Scientist: The target is a pentatricopeptide repeat-containing protein from Solanum: MEVESLKLFEQFQEIGLKPDKLTFPIVLKICGHCLMIGTGGSLHLMAVKSGFSSDLHVNNTLLRMYARFGLIRFARQLFDEMLERDIVSWSSMMAAYVHWSDT

The starting minibinder is: SEILEEMKQFLKELKKFKAAAEALKAALKAELEEMDEEDEFYEAIKRAYESTKESIDELDVNIDTLKEIIARQ

Modelled complex:
Amino acid sequence: MEVESLKLFEQFQEIGLKPDKLTFPIVLKICGHCLMIGTGGSLHLMAVKSGFSSDLHVNNTLLRMYARFGLIRFARQLFDEMLERDIVSWSSMMAAYVHWSDT
Amino acid sequence: SEILEEMKQFLKELKKFKAAAEALKAALKAELEEMDEEDEFYEAIKRAYESTKESIDELDVNIDTLKEIIARQ
Repeated sequence: MEVESLKLFEQFQEIGLKPDKLTFPIVLKICGHCLMIGTGGSLHLMAVKSGFSSDLHVNNTLLRMYARFGLIRFARQLFDEMLERDIVSWSSMMAAYVHWSDT
Repeated sequence: SEILEEMKQFLKELKKFKAAAEALKAALKAELEEMDEEDEFYEAIKRAYESTKESIDELDVNIDTLKEIIARQ
């Protein structure tokens, strides 16, 4: 993980953008698009420690993030551990398999 | 490979999820047919029915795509 990625995460906290139920998906989506693997993993841990590990929307965004990283094992483990799943959950795991097949 | 076998298992799970969605769609349709259109919940049930239909269409696309990926391996 780049030191720059950690500093960006700390800057979010300093300006009062504290990730909560509504903002975790936004920052996780950015991590996925920018391939910020270390920062994304740190945010995943923070979501667990903050009590959002059962939130369907947060979990679906994590699933998409891991799919974009090409980390199919992490995506599958998260998918299997989710307490509830909706159509977005299934489509997000599907995207991980599509990514794997393209590489 | 292990990932290919996981994909085959995922396909089975996806089909099972679709079967549950089809059952829900049928139950919602049956409920709507028995409800008074002026019932306070009628529009909510109708929206759930239409949403379920759209989800099933998406599941069908996902199933077809996964079958194609598996076949190419």

Colleague: Every structure and effect on binding here comes from computational prediction, not laboratory measurement.

Scientist: In the binder's first helix, Leu14 rests against target Trp90. Would p.Leu14Met be expected to raise or lower binding?

Colleague: Raise it, most likely, so this becomes the working design. Met14 keeps the contact with Trp90 and also reaches target Met94. Its longer, flexible side chain may fit this hydrophobic surface more easily than branched leucine.

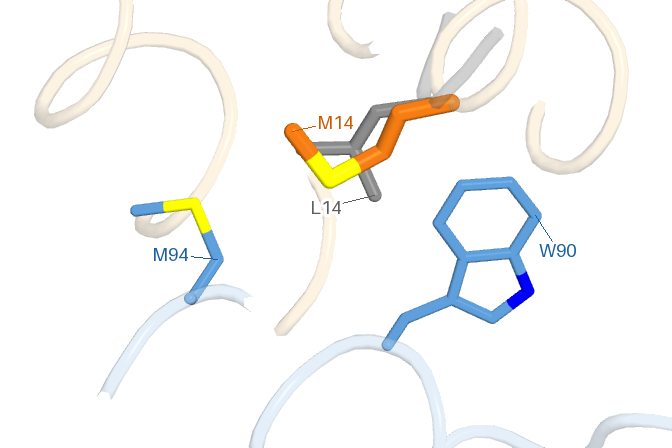
Close-up of p.Leu14Met with target Trp90 and Met94, showing the old side chain in gray, the new one in orange and target residues in blue. In every panel, a dashed line is a polar contact in that particular model; the text counts only contacts that most of the models share.

Scientist: Also in the first helix, Glu6 hydrogen-bonds through its backbone to target Arg76, and Phe17 touches target Asp86 and Trp90. I only have budget for variants that improve binding. Does p.Glu6Ser with p.Phe17Tyr qualify?

Colleague: It qualifies; predicted binding goes up, and both changes carry forward. Ser6 keeps the backbone bond and adds side-chain hydrogen bonds to target Arg76 and Tyr97. Tyr17 stays against Trp90 but leaves Asp86, and binder Arg72 loses a hydrogen bond to target Ser101. Serine's new bonds could explain the gain, but this variant cannot separate the two changes.

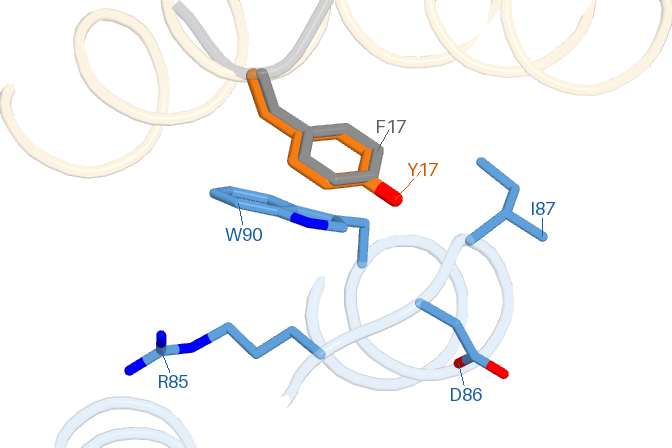
Close-up of p.Phe17Tyr with target Arg85, Asp86, Ile87 and Trp90.

Scientist: Near the binder's N-terminus, Ile3 lies against target Ile72 and Trp100. True or false: p.Ile3Glu would favor binding over the working design.

Colleague: False; predicted binding is about the same, so Ile3 stays. Glu3 still touches Trp100 but loses Ile72, which suggests that this particular hydrophobic contact is dispensable.

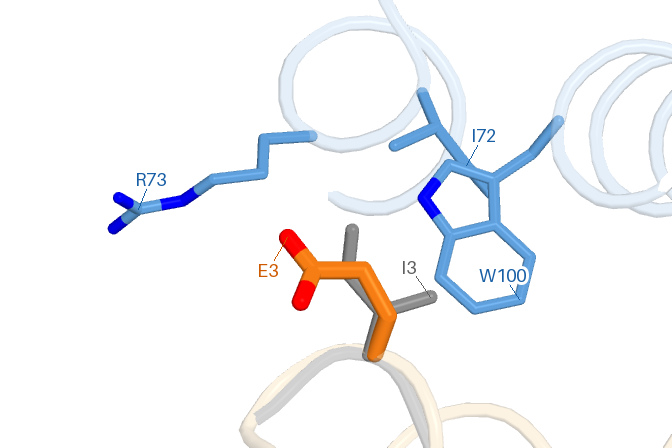
Close-up of p.Ile3Glu with target Ile72, Arg73 and Trp100.

Scientist: Next door, binder Glu2 forms a salt bridge with target Arg73. Weaker or stronger with p.Glu2Asp?

Colleague: Neither, in the prediction, and we keep Glu2. Aspartate is one carbon shorter but carries the same negative charge and still makes the salt bridge. A flexible arginine can probably meet either acid.

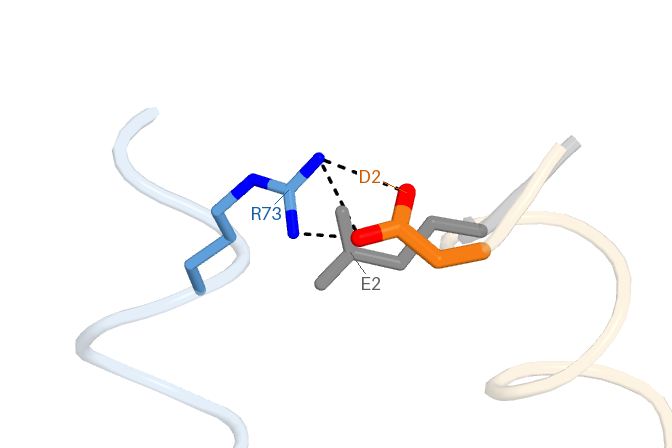
Close-up of p.Glu2Asp with target Arg73.

Scientist: Binder Ile3 contacts target Ile72 and Trp100, while Leu66, in the second helix, contacts target Met94. Is p.Ile3Val with p.Leu66Phe predicted to improve on the working design?

Colleague: No, it is a step backward, and neither change is kept. Val3 trades Ile72 for target Tyr97 while holding Trp100, and Phe66 touches both Met94 and Tyr97. Elsewhere, binder Ser6 loses its side-chain bond to target Arg76, binder Met14 leaves Met94, and binder Ser55 leaves target Ile87. The interface may be shifting, though this variant alone cannot say which change is responsible.

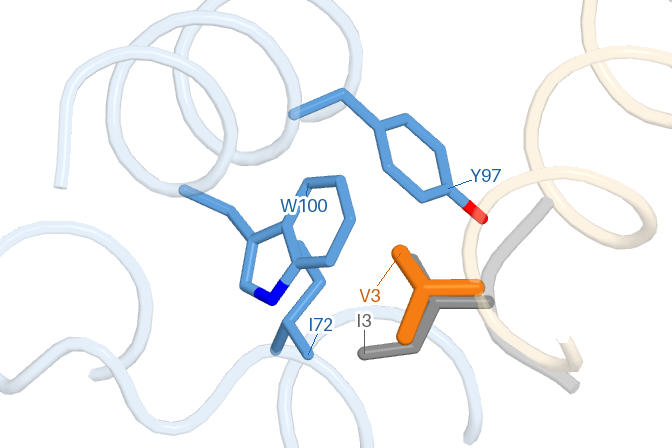
Close-up of p.Ile3Val with target Ile72, Tyr97 and Trp100.

Scientist: Phe10, in the first helix, sits among target Arg76, Phe79, Trp90, Met93, Met94 and Tyr97. After p.Phe10Leu, does the binder attach better than before?

Colleague: No, it is predicted to attach far less well, so Phe10 remains. The binder cannot be placed reliably on the target, which leaves no new contacts to describe. Leucine is hydrophobic too, but it is smaller and lacks the flat ring that presumably fills this aromatic- and methionine-rich pocket.

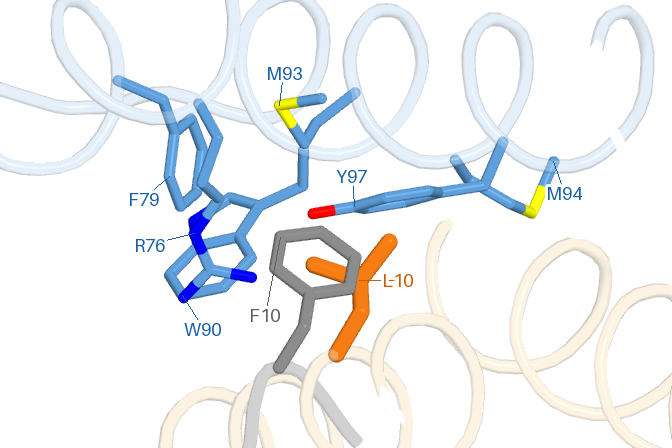
Close-up of p.Phe10Leu with target Arg76, Phe79, Trp90, Met93, Met94 and Tyr97.

Scientist: Back at binder Leu66, beside target Met94, would p.Leu66Ile be expected to raise or lower binding?

Colleague: Neither; it would likely leave binding unchanged, and leucine stays. Ile66 makes the same contact with Met94. The two side chains match in size and hydrophobicity, and the different branching seems to matter little here.

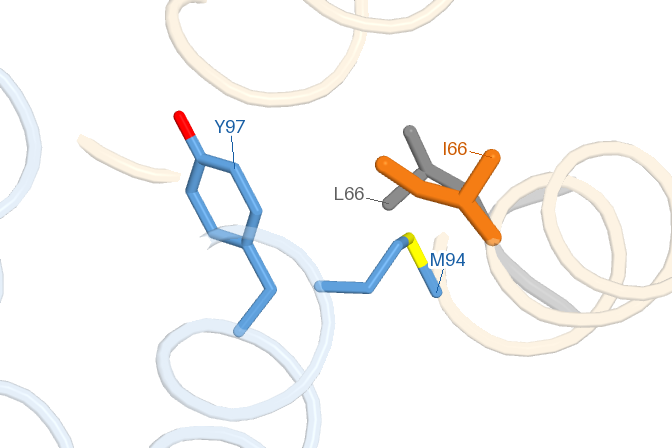
Close-up of p.Leu66Ile with target Met94 and Tyr97.

Scientist: Met7, in the first helix, lies against target Tyr97 and Trp100. Does p.Met7Tyr earn a place in my budget?

Colleague: It doesn't; predicted binding drops sharply, so we keep Met7. Tyr7 retains both aromatic neighbors, touches target Ser101, and hydrogen-bonds to the backbone of Tyr97 and Ser101. But binder Ser6 loses its hydrogen bonds to target Arg76, and binder Phe10 loses touch with that arginine too. The rigid ring may push the helix out of position, costing more than its own contacts return.

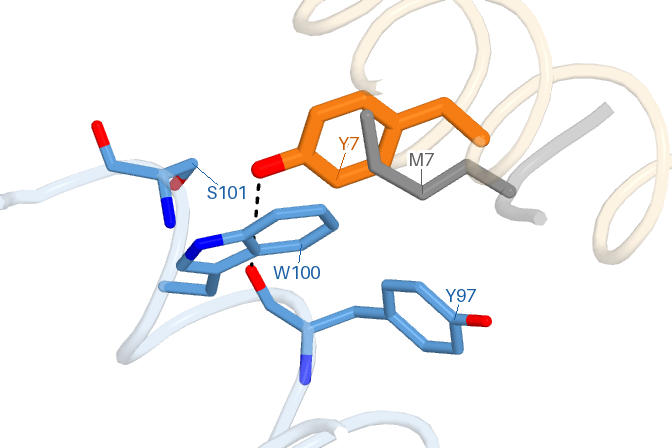
Close-up of p.Met7Tyr with target Tyr97, Trp100 and Ser101.

Scientist: In the second helix, Leu59 meets target Ile87 and Trp90. True or false: p.Leu59Trp would favor binding.

Colleague: False; it is predicted to disfavor binding heavily, and Leu59 is retained. No dependable bound arrangement emerges, so any explanation is tentative. Tryptophan's large double ring probably cannot fit the space that leucine occupies.

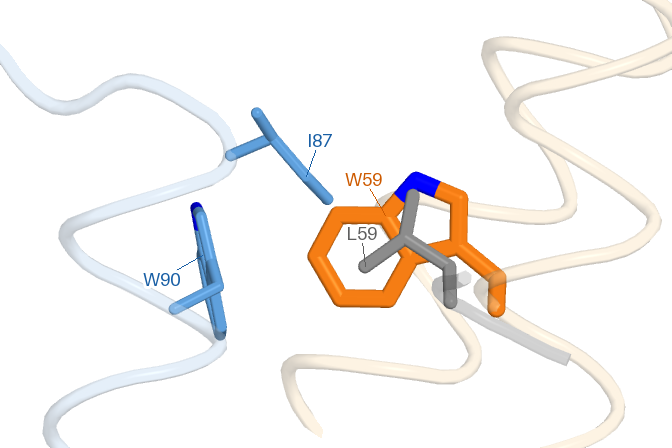
Close-up of p.Leu59Trp with target Ile87 and Trp90.

Scientist: Its neighbor on the binder, Glu58, touches target Ile87 and hydrogen-bonds to target Ser91. Weaker or stronger with p.Glu58Ile?

Colleague: Stronger, by the prediction, and Ile58 joins the working design. It keeps the Ile87 contact and gives up the hydrogen bond, while binder Met14 loses its contact with target Met94. A hydrophobic side chain plausibly suits Ile87 better than a charged one, which prefers to stay in water. Neither lost contact seems essential.

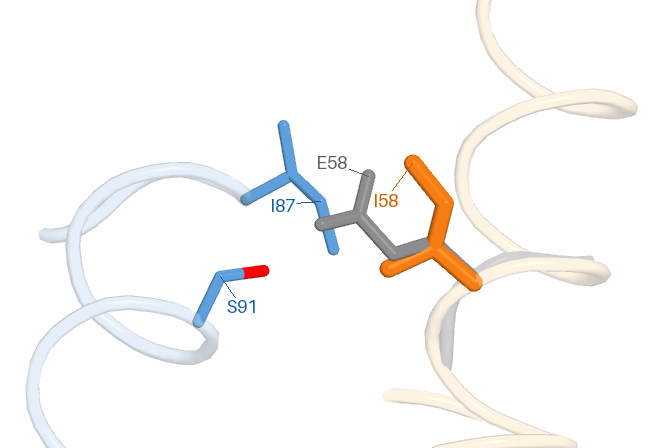
Close-up of p.Glu58Ile with target Ile87 and Ser91.

Scientist: A turn further along that helix, Asn62 rests against target Met94. Is p.Asn62Leu predicted to be an improvement?

Colleague: No, it is roughly equal, so Asn62 stays. Leu62 keeps Met94 and also touches target Trp90 and Ser91. The contacts don't explain why this broader hydrophobic fit brings no gain.

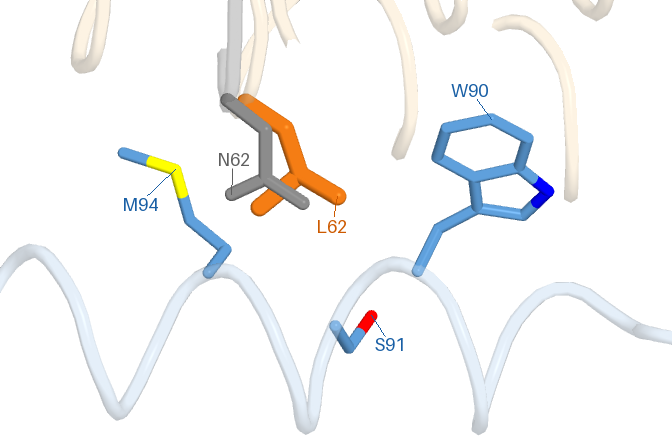
Close-up of p.Asn62Leu with target Trp90, Ser91 and Met94.

Scientist: Glu34, far along the first helix, has no consistent contact with the target. Does the binder attach better after p.Glu34Gln?

Colleague: No, it is expected to attach about as before, and the change is dropped. Gln34 makes no lasting contact either, so the charge is probably too distant to matter.

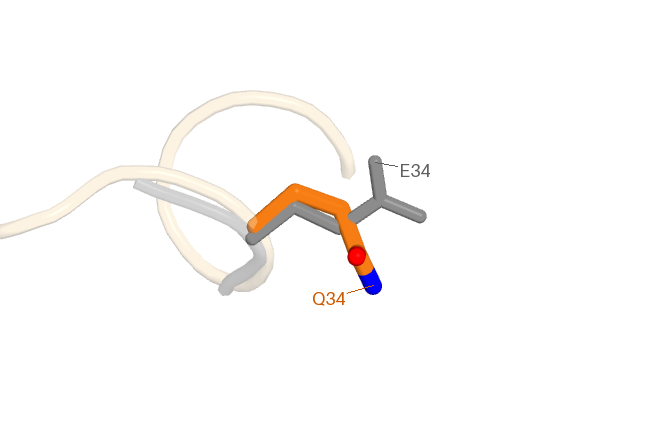
Close-up of p.Glu34Gln, with no target residue near enough to be drawn.

Scientist: Lys16, in the same helix, also lacks a regular partner on the target. Would p.Lys16Ala be expected to raise or lower binding?

Colleague: Neither, most likely, and we keep Lys16. Alanine suits a helix, but it doesn't engage the target here. Although interface residue Tyr17 is next in the binder's sequence, adjacent side chains on a helix point in different directions.

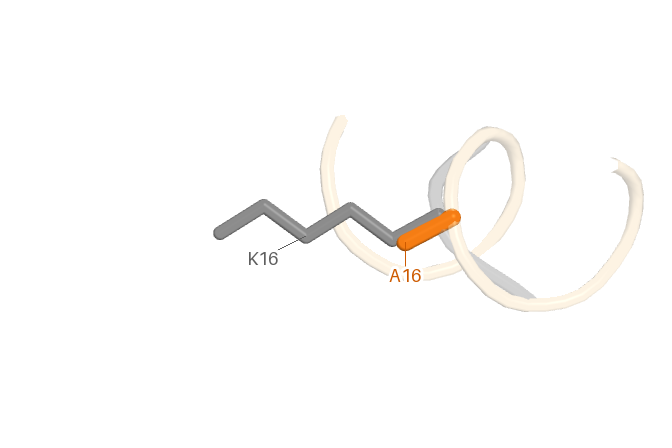
Close-up of p.Lys16Ala, with no target residue near enough to be drawn.

Scientist: Binder Ser6 now hydrogen-bonds to target Arg76 and Tyr97 through both its backbone and its side chain. Does p.Ser6Gln qualify for my budget?

Colleague: It doesn't; predicted binding goes down, so Ser6 stays. Gln6 keeps only the backbone bond to Arg76, much like the similarly sized glutamate that serine replaced. The site seems to suit a short side chain that holds its hydroxyl close to the helix.

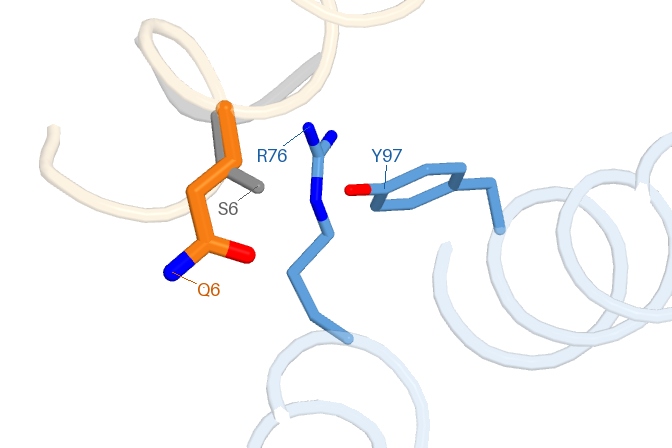
Close-up of p.Ser6Gln with target Arg76 and Tyr97.

Scientist: Binder Leu66 still lies against target Met94. True or false: p.Leu66Phe on its own would favor binding.

Colleague: False; it is predicted to disfavor binding, and Leu66 remains. Phe66 touches Met94 and adds target Tyr97. Binder Ile3 and Ser6 also settle against Tyr97, and binder Asn62 gains a hydrogen bond to target Ser91. However, Ser6 loses its side-chain bond to target Arg76, binder Ile69 leaves target Ser101, and binder Gln73 leaves target Trp100.

Since isoleucine is tolerated here, the ring's bulk is the likely problem. The Ser6 bond disappears in both Phe66 variants, so phenylalanine could account for the earlier paired setback, although p.Ile3Val is never assessed alone.

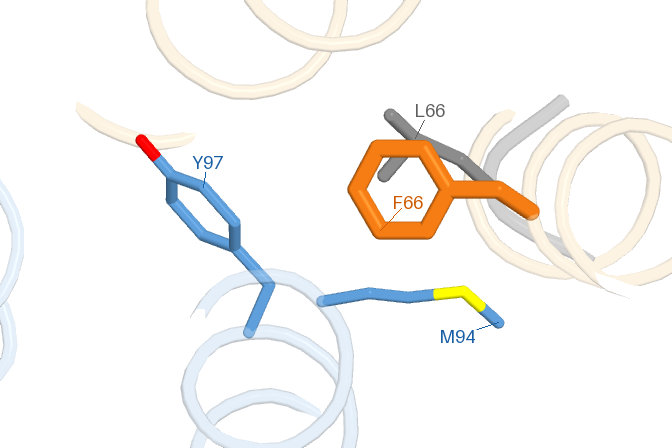
Close-up of p.Leu66Phe with target Met94 and Tyr97.

Scientist: Lys29, in the first helix, has no stable target contact, and Ser55, in the second, touches target Ile87. Weaker or stronger with p.Lys29Gln and p.Ser55Asn together?

Colleague: Neither, as modelled, so both are set aside. Gln29 still has no regular partner, and Asn55 still touches Ile87. These polar replacements appear to leave the interface much as it is.

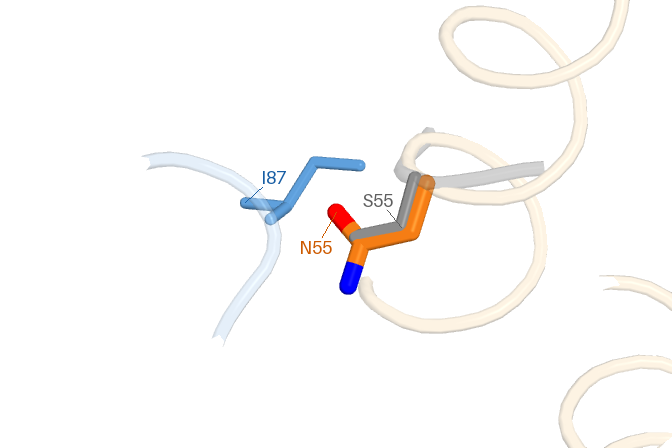
Close-up of p.Ser55Asn with target Ile87.

Scientist: Which design comes out best overall?

Colleague: The one carrying p.Glu6Ser, p.Leu14Met, p.Phe17Tyr and p.Glu58Ile. It is predicted to bind far better than the starting design, with a confidently modelled interface. Its sequence is: SEILESMKQFLKEMKKYKAAAEALKAALKAELEEMDEEDEFYEAIKRAYESTKESIDILDVNIDTLKEIIARQ

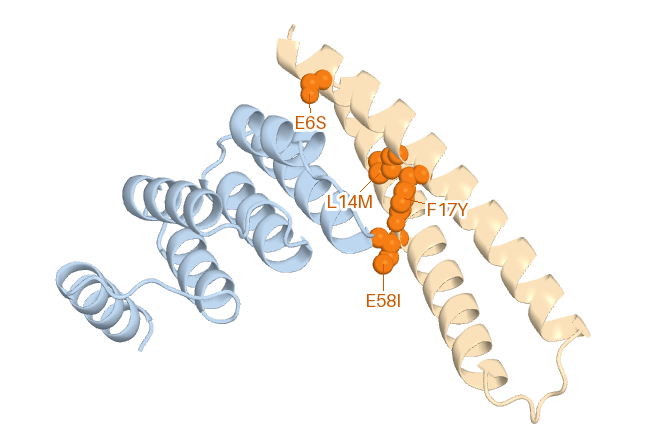
The whole final complex, with the target in pale blue, the binder in pale orange and the side chains that differ from the start as orange spheres.

Scientist: What does this target want from a binder?

Colleague: The predictions favor a hydrophobic core built around binder Phe10, whose ring sits in the pocket lined by target Phe79, Trp90, Met93, Met94 and Tyr97. Around it, they favor flexible methionines at binder position 7, against target Tyr97 and Trp100, and at position 14, against Trp90. On the second helix, they favor medium-sized aliphatic side chains: Ile58 and Leu59 against target Ile87, and leucine or isoleucine at position 66 against Met94.

On the polar side, they favor a small serine at binder position 6, bonded to target Arg76 and Tyr97. Either acid at position 2 pairs with target Arg73. Binder Glu13 forms a salt bridge with Arg76, though it also lies near the like-charged target Asp80, and neither its contribution nor that of binder Tyr17 is isolated. Binder positions 3, 16, 29, 34, 55 and 62 show some tolerance for change.

The predictions argue against replacing the ring at position 10 with leucine, lengthening the side chain at 6, or putting bulky aromatics at 7, 59 or 66. Extra contacts at one position are no guarantee of better predicted binding, especially when they come at the expense of the hydrogen bonds to target Arg76.